Interviewer: How does a small protein grip an elongated surface where exposed strand edges need hydrogen bonds, hydrophobic patches need cover and charged side chains lie in between? That is the problem posed by this LIM zinc-binding domain-containing protein from Bursaphelenchus.

The target sequence is: MECAICQQRIVEQFALKAIGRYFHDECLRCSCCNGVLAEISRIFYHRDMLILCLTDYMRLYGKWGHCERCEKLIAPVEWVIKVNEYRFHVDCFDCYDCKTRFCVGDTCYVKDNRILCQSDYVKSCLV

The starting minibinder, 85 residues long, is: PPPPPRRVLLYNYALPDPEDIVLVLRVPRPPARRDPRGRLIYIVYRDPEVERRGDLYVYIEYVEIYRGDRVYRYQLPPIYVPVRN

Predicted starting complex, target first:
């Protein structure tokens, strides 16, 4: 059993195995930042002969989008709120009527293609 | 009828391409042993098969034990890896 990076025999009790190869713990590193991947996660990313951590993988190959509210960019690694096909920055997602921002776990309503908090939704239903 | 309420949840904007994801396994160094007849006995860990089941990637690993001319193949318990949400 030889390390695919340094080509030396692995004499340690355990080895890392990935992509049909064996590695020392310290030899499996991101091609961009040189970070030791085993210290970060149980997974890494392999594309175009590169061995990558999540951050560098997303920087090179991640798709960018736009926030439906502010129309500014959403980076591939950002967290977003989804409504149907639309995506919003966390800080751009508020009630249409009262402009209060939502917290994670809050309830919202979609009425007439508008996002409403519970109280404003109830008000909109009163005749 | 009134529309159902929606819960505000966070999602990653982009997900990795599944073909680019690699699971790293920590495996014991294979022992070099001989049977009573002097034949080598060694263990080979094969690359896992991967499939997506909902919000999980399921990795199925096989172990092969070589003893003389015979190969015994065993399936290890699957490993479940979340799709980052």
């Amino acid at each position: 059993m030889e390390c695919a990076i340094c080509q030396q025999r692995i004499v340690e009790q355990f080895a890392l195995k990935a992509i049909g190869r064996y590695f020392h713990d310290e030899c499996l590193r991101c091609s961009c930042c040189n970070g030791v991947l085993a210290e970060i996660s149980r997974i890494f990313y392999h594309r175009d002969m590169l061995i990558l951590c999540l951050t560098d993988y997303m920087r090179l190959y991640g798709k960018w989008g736009h926030c439906e509210r502010c129309e500014k960019l959403i980076a591939p690694v950002e967290w977003v709120i989804k409504v149907n096909e639309y995506r919003f920055h966390v800080d751009c997602f508020d009630c249409y009527d009262c402009k209060t921002r939502f917290c994670v776990g809050d309830t919202c309503y979609v009425k007439d293609n508008r996002i409403l908090c519970q109280s404003d939704y109830v008000k909109s239903c009163l005749v | 009828p009134p529309p159902p309420p929606r819960r505000v949840l966070l999602y990653n904007y982009a997900l990795p391409d599944p073909e680019d994801i690699v699971l790293v396994l920590r495996v014991p160094r294979p022992p070099a042993r001989r049977d009573p007849r002097g034949r080598l006995i060694y263990i080979v860990y094969r690359d896992p098969e991967v499939e997506r089941r909902g919000d999980l990637y399921v990795y199925i690993e096989y172990v092969e034990i070589y003893r003389g001319d015979r190969v015994y193949r065993y399936q290890l318990p699957p490993i479940y890896v979340p799709v980052r949400n």

Designer: It stretches along the target, pairing backbone with backbone and laying side chains on either side. All the structures and outcomes here come from computer prediction, with none measured at the bench.

Interviewer: The opening round puts threonine in place of the binder's Ala14. What does the alanine touch?

Designer: It sits in a loop against the target's Pro76, and their backbones share a hydrogen bond. The mutation is disfavored by the calculation, which cannot place the variant reliably. A branched side chain may be too bulky for such a close approach.

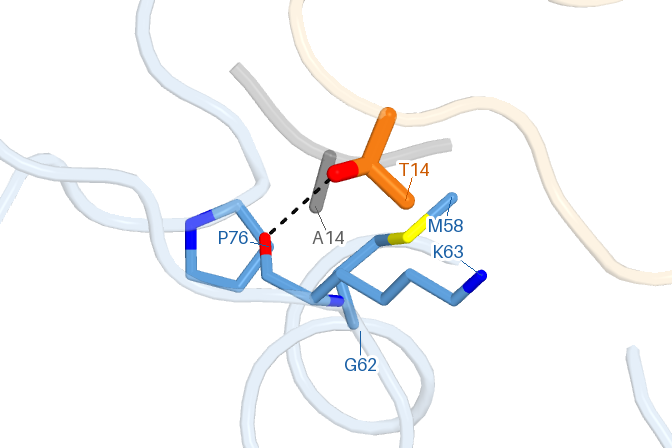
Threonine in place of Ala14 near the target's Met58, Lys63 and Pro76, with the old side chain gray, the new one orange and target residues blue. Each close-up shows one of several predicted models, with close polar atoms joined by dashes; the discussion ignores those that don't recur across predictions.

Interviewer: What about serine in place of Pro3, a loop residue resting on the target's Tyr121?

Designer: Predicted binding is about the same. Serine keeps that contact and adds hydrogen bonds to Tyr121 and the target's Val110 backbone, while the binder's Pro5 loses the target's Thr107. Exposed hydrogen bonds often gain little over those with water. The starting design remains the current lead.

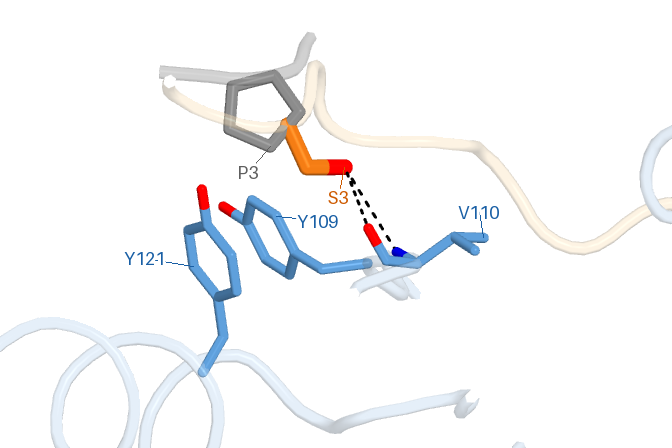
Serine in place of Pro3, with the target's Tyr109, Val110 and Tyr121.

Interviewer: Next come leucine in place of Arg6 and aspartate in place of Asn12.

Designer: Arg6, in the binder's first strand, hydrogen-bonds to the target's Asn84, packs against Val110 and pairs with the Cys108 backbone. Asn12, in a loop, lies on the target's Trp79. The variant is a poorer predicted binder, with no dependable pose, and the two mutations' effects cannot be separated.

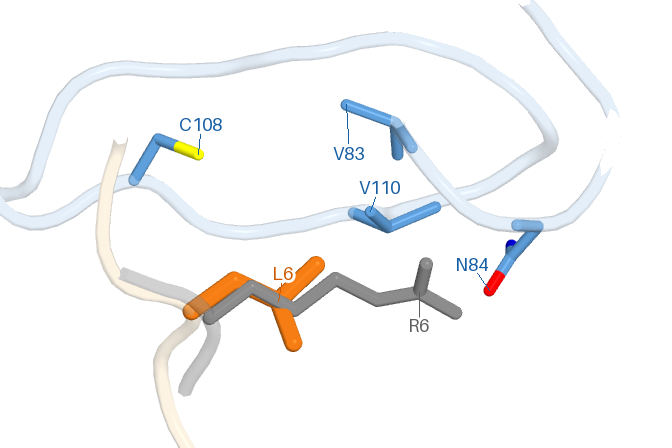
Leucine in place of Arg6, with the target's Val83, Asn84, Cys108 and Val110.

Interviewer: And histidine in place of Asn85, the binder's terminal residue?

Designer: The asparagine has no persistent contact with the target. The calculation is essentially indifferent. Histidine finds no steady partner either, which probably explains why.

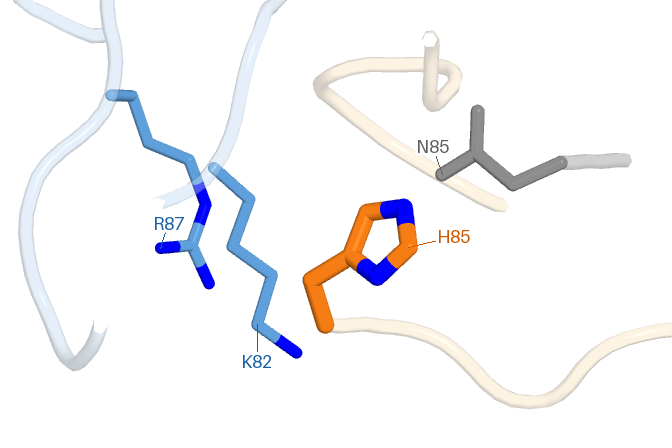
Histidine in place of Asn85, with the old binder overlaid on the new pose and the target's Lys82 and Arg87 drawn.

Interviewer: What happens with methionine in place of Arg6, on its own?

Designer: This replaces the side chain that reaches the target's Asn84 and Val110. It is predicted to destabilize the complex, and the binder's placement becomes uncertain. Perhaps a long, greasy side chain suits this partly polar spot badly, but without a pose that is only an inference.

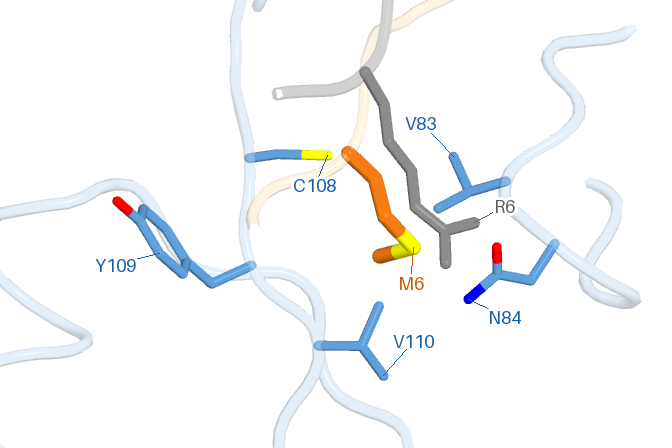
Methionine in place of Arg6, with the target's Val83, Asn84, Cys108 and Val110.

Interviewer: Now take isoleucine in place of Val8 with glutamine in place of Arg29.

Designer: Val8, in the first strand, nestles among the target's Ile81, Phe102 and Cys108. Arg29, in a loop, bonds to the target's backbone at Val11 and Gln13, but lies near the like-charged Arg9. Predicted binding hardly moves. Isoleucine also reaches Phe93, while glutamine keeps the Gln13 pairing, touches Met1 and bonds to the backbone of Ile10 and Glu12. Both seem workable substitutes, though neither is carried forward.

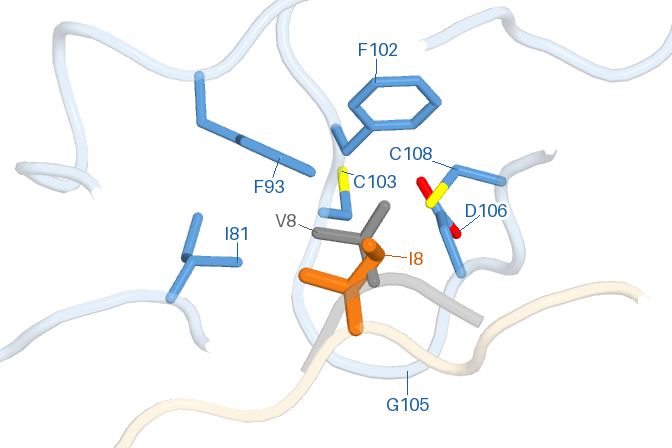
Isoleucine in place of Val8, with the target's Ile81, Phe93, Phe102 and Cys108.

Interviewer: How does leucine in place of Asp20 fare?

Designer: Just before the binder's second strand, Asp20 forms a salt bridge with the target's Arg47, a hydrogen bond with Tyr57 and a backbone pairing with His46. The mutation is strongly disfavored by the calculation, and no trustworthy pose emerges. Leucine is similar in size but can make neither side-chain bond, the likely cause.

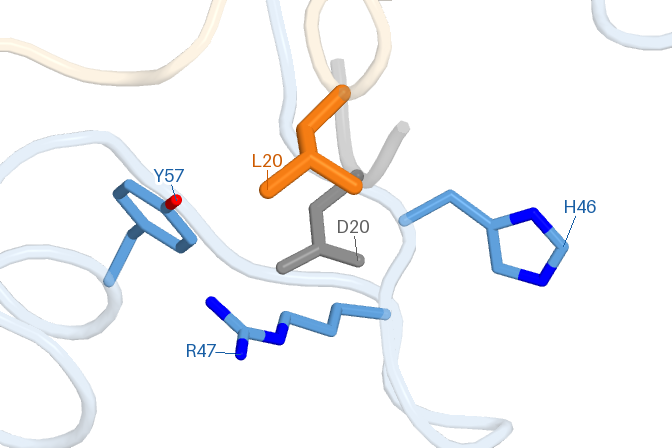
Leucine in place of Asp20, with the target's His46, Arg47 and Tyr57.

Interviewer: And glycine in place of Arg29?

Designer: That removes the side chain lying on the target's Val11 and bonding to its backbone. The result is a poorer predicted binder with no settled position. Since glutamine is tolerated alongside Ile8, charge seems less important than a side chain that can donate hydrogen bonds. Glycine may also loosen the loop.

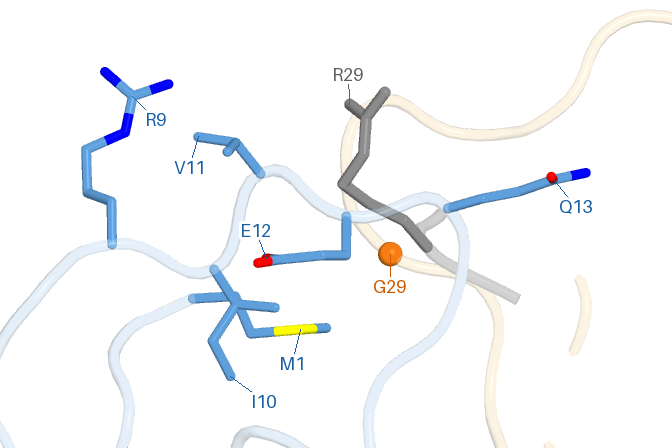
Glycine in place of Arg29, with the target's Arg9, Ile10, Val11, Glu12 and Gln13.

Interviewer: What about tyrosine in place of Leu25, in the second strand?

Designer: Leu25 meets the target only through a backbone pairing with Lys17. Tyrosine is predicted to destabilize the complex, leaving its geometry unresolved. The contacts don't explain this, though a bulky ring might disturb how the strand sits.

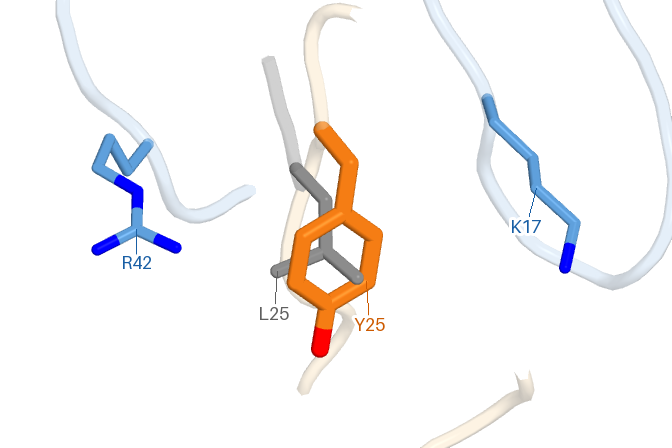
Tyrosine in place of Leu25, with the target's Lys17 and Arg42.

Interviewer: The next round combines phenylalanine in place of Tyr11, glutamine in place of Leu25 and isoleucine in place of Val81.

Designer: Tyr11, in a loop, pairs with the target's Val80 backbone and leans on Lys82. Leu25 has its pairing with Lys17, and Val81, in a distant strand, touches the target's Ile43. The combination is favored by the calculation and becomes the current lead. Those contacts all persist. The binder's Arg6 gains the target's Val83, and its Asp47 loses a bond to the target's Gly20. None of this clearly explains the gain or singles out one mutation.

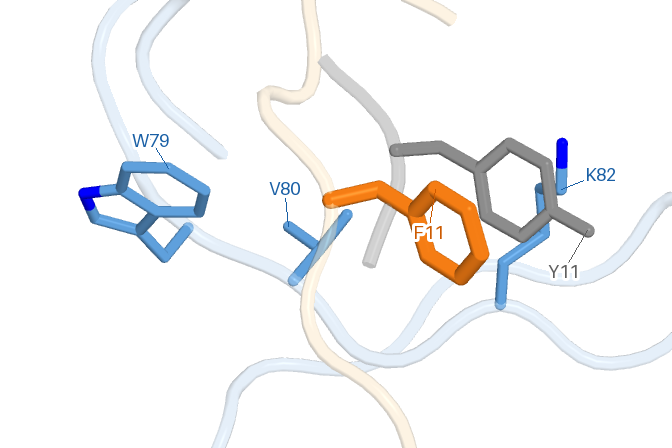
Phenylalanine in place of Tyr11, with the target's Trp79, Val80 and Lys82.

Interviewer: On that background, what does glycine in place of Ala14 do?

Designer: Here the alanine packs against the target's Met58 and Pro76. The mutation is predicted to stabilize the complex and joins the current lead. Glycine gives up that packing but keeps the backbone bond to Pro76. Among other shifts, the binder's Leu9 pairs with the target's Lys82, and its Asp17 forms a salt bridge with the target's Arg47. Taken with the threonine result, this suggests that the loop settles best with minimal bulk here.

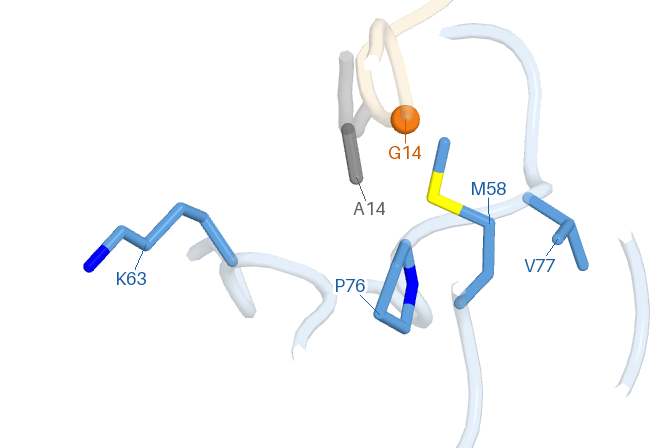
Glycine in place of Ala14, with the target's Met58, Lys63, Pro76 and Val77.

Interviewer: Then proline in place of Asn12, with valine in place of Ile81?

Designer: Asn12 rests on the target's Trp79 and Ile81 on its Ile43. This is a better predicted binder and takes over as the current lead, with position 81 back to its original residue. Both contacts survive, and the binder's Tyr13 regains the target's Ile74, though the Leu9 pairing goes. Proline can stack on tryptophan and stiffen a loop, which may help, but its effect is not isolated.

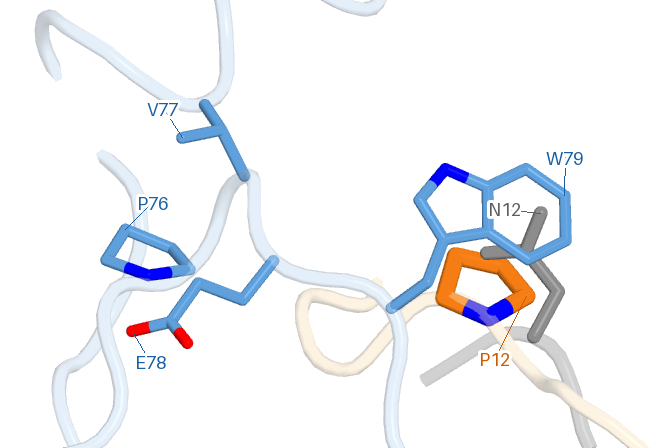
Proline in place of Asn12, with the target's Pro76, Glu78 and Trp79.

Interviewer: Consider tryptophan in place of Phe11, glutamate in place of Tyr45 and aspartate in place of Ile79.

Designer: Phe11 contacts the target's Val80 and Lys82. In other strands, the binder's Tyr45 makes a backbone hydrogen bond to the target's Lys17, and Ile79 packs against Arg42. The set is heavily disfavored by the calculation. Tryptophan keeps the old contacts, but glutamate has no steady partner and aspartate only grazes Arg42. The binder's Val24 and Arg29 lose contacts too. New charges in strands may unsettle the binder's sheet, although no single mutation can be blamed.

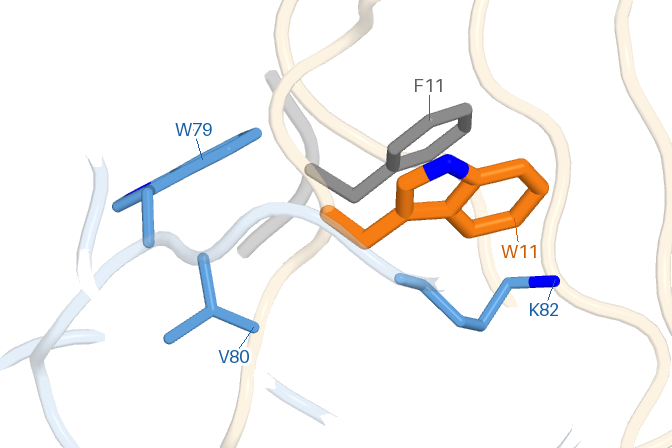
Tryptophan in place of Phe11, with the target's Trp79, Val80 and Lys82.

Interviewer: What of valine in place of Arg6, together with leucine in place of Val8?

Designer: Arg6 reaches the target's Asn84 and Val110, and Val8 sits in the patch around Ile81, Phe93 and Phe102. Predicted stability is roughly unchanged, so the current lead stands. Val6 trades arginine's side-chain contacts for Val83, Leu8 loses Ile81, and both keep their backbone pairing. The Asn84 bond is therefore dispensable in this setting. Valine's preference for strands might explain why it is tolerated where methionine is not, but the background also differs.

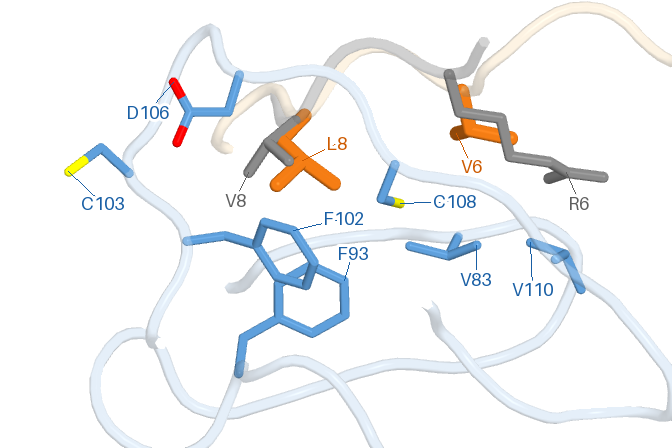
Leucine in place of Val8 and valine in place of Arg6, with the target's Val83, Phe93, Phe102 and Cys108.

Interviewer: And leucine in place of Val24?

Designer: That second-strand valine packs against the target's Leu16, Leu28, Arg42 and Phe44. The calculation finds little difference, and valine stays. Leucine keeps those contacts and reaches Ala38, so the patch seems to have spare room without rewarding its use.

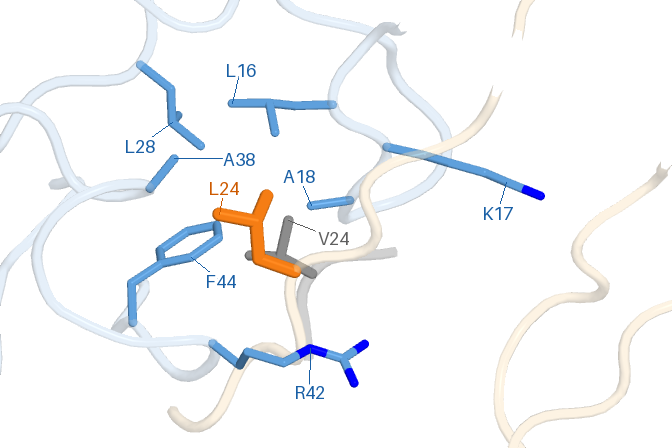
Leucine in place of Val24, with the target's Leu16, Leu28, Ala38, Arg42 and Phe44.

Interviewer: Next are glutamate in place of Asp20, tyrosine in place of Glu61 and asparagine in place of Arg84.

Designer: Asp20 bonds to the target's Arg47 and Tyr57. Glu61, in a strand, forms a salt bridge with the target's Arg42, and Arg84, in a loop, lies against its like-charged Lys63. The variant is a much poorer predicted binder, and the model cannot settle on a pose. Glutamate may be too long for aspartate's site, but losing the Arg42 salt bridge or changing Arg84 could also be responsible.

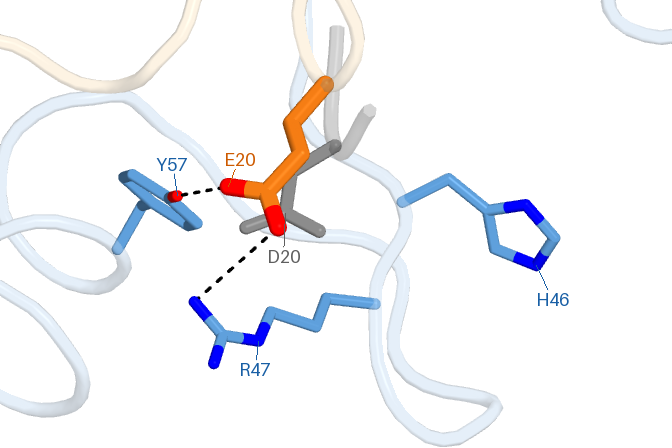
Glutamate in place of Asp20, with the target's His46, Arg47 and Tyr57.

Interviewer: What about aspartate in place of Pro30?

Designer: This loop proline only brushes the target's Met1. The mutation is favored by the calculation and enters the current lead. Aspartate has no stable target contact, and the binder's Tyr45 loses its bond to the target's Lys17, so the contacts don't account for the improvement.

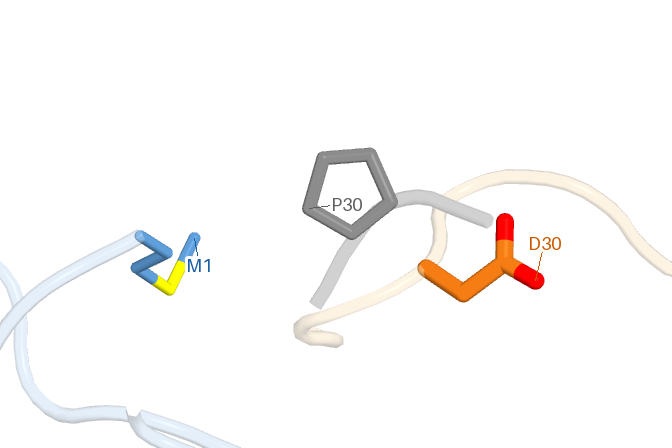
Aspartate in place of Pro30, with the target's Met1.

Interviewer: Which design comes out best overall?

Designer: That one, which differs from the start by Phe11, Pro12, Gly14, Gln25 and Asp30. It is a far better predicted binder, with a confidently modelled interface.

Its sequence is: PPPPPRRVLLFPYGLPDPEDIVLVQRVPRDPARRDPRGRLIYIVYRDPEVERRGDLYVYIEYVEIYRGDRVYRYQLPPIYVPVRN

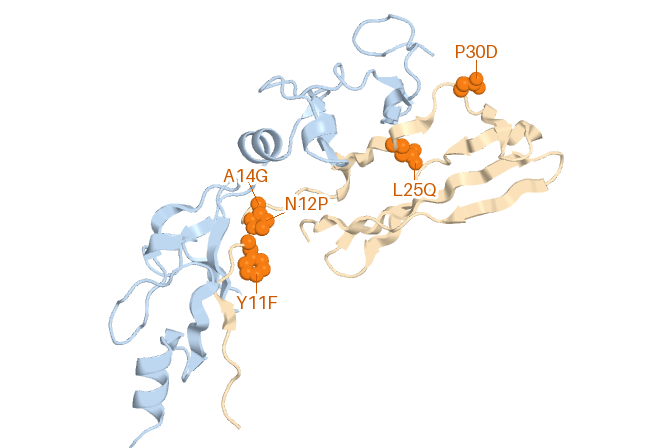
The whole final complex, with the target pale blue, the binder pale orange and side chains that differ from the start as orange spheres.

Interviewer: So what does this target want from a binder?

Designer: The predictions favor an extended chain that pairs with the target's backbone, through binder residues 6 and 8 at one end and 22 to 29 at the other. They accept medium-sized aliphatic side chains at position 8, against the target's Phe93 and Phe102, and at 24, against Leu16 and Phe44, with no evident gain from enlarging them. The binder's Tyr13, among the target's Trp64, Ile74 and Val80, and its Pro16, against Tyr57 and Met58, also carry the modelled interface, though neither is varied.

The clearest preferences are glycine at binder position 14, beside the target's Pro76, and aspartate at 20, facing Arg47 and Tyr57. A hydrogen-bond donor suits position 29, and aspartate is favored at 30. Phe11, Pro12 and Gln25 have support only in combinations.

The predictions argue against branching at 14, a hydrophobic replacement at 20, methionine at 6, tyrosine at 25 and glycine at 29. More tentatively, they discourage putting acidic residues at 45 and 79 or giving up the binder's salt bridge from Glu61 to the target's Arg42.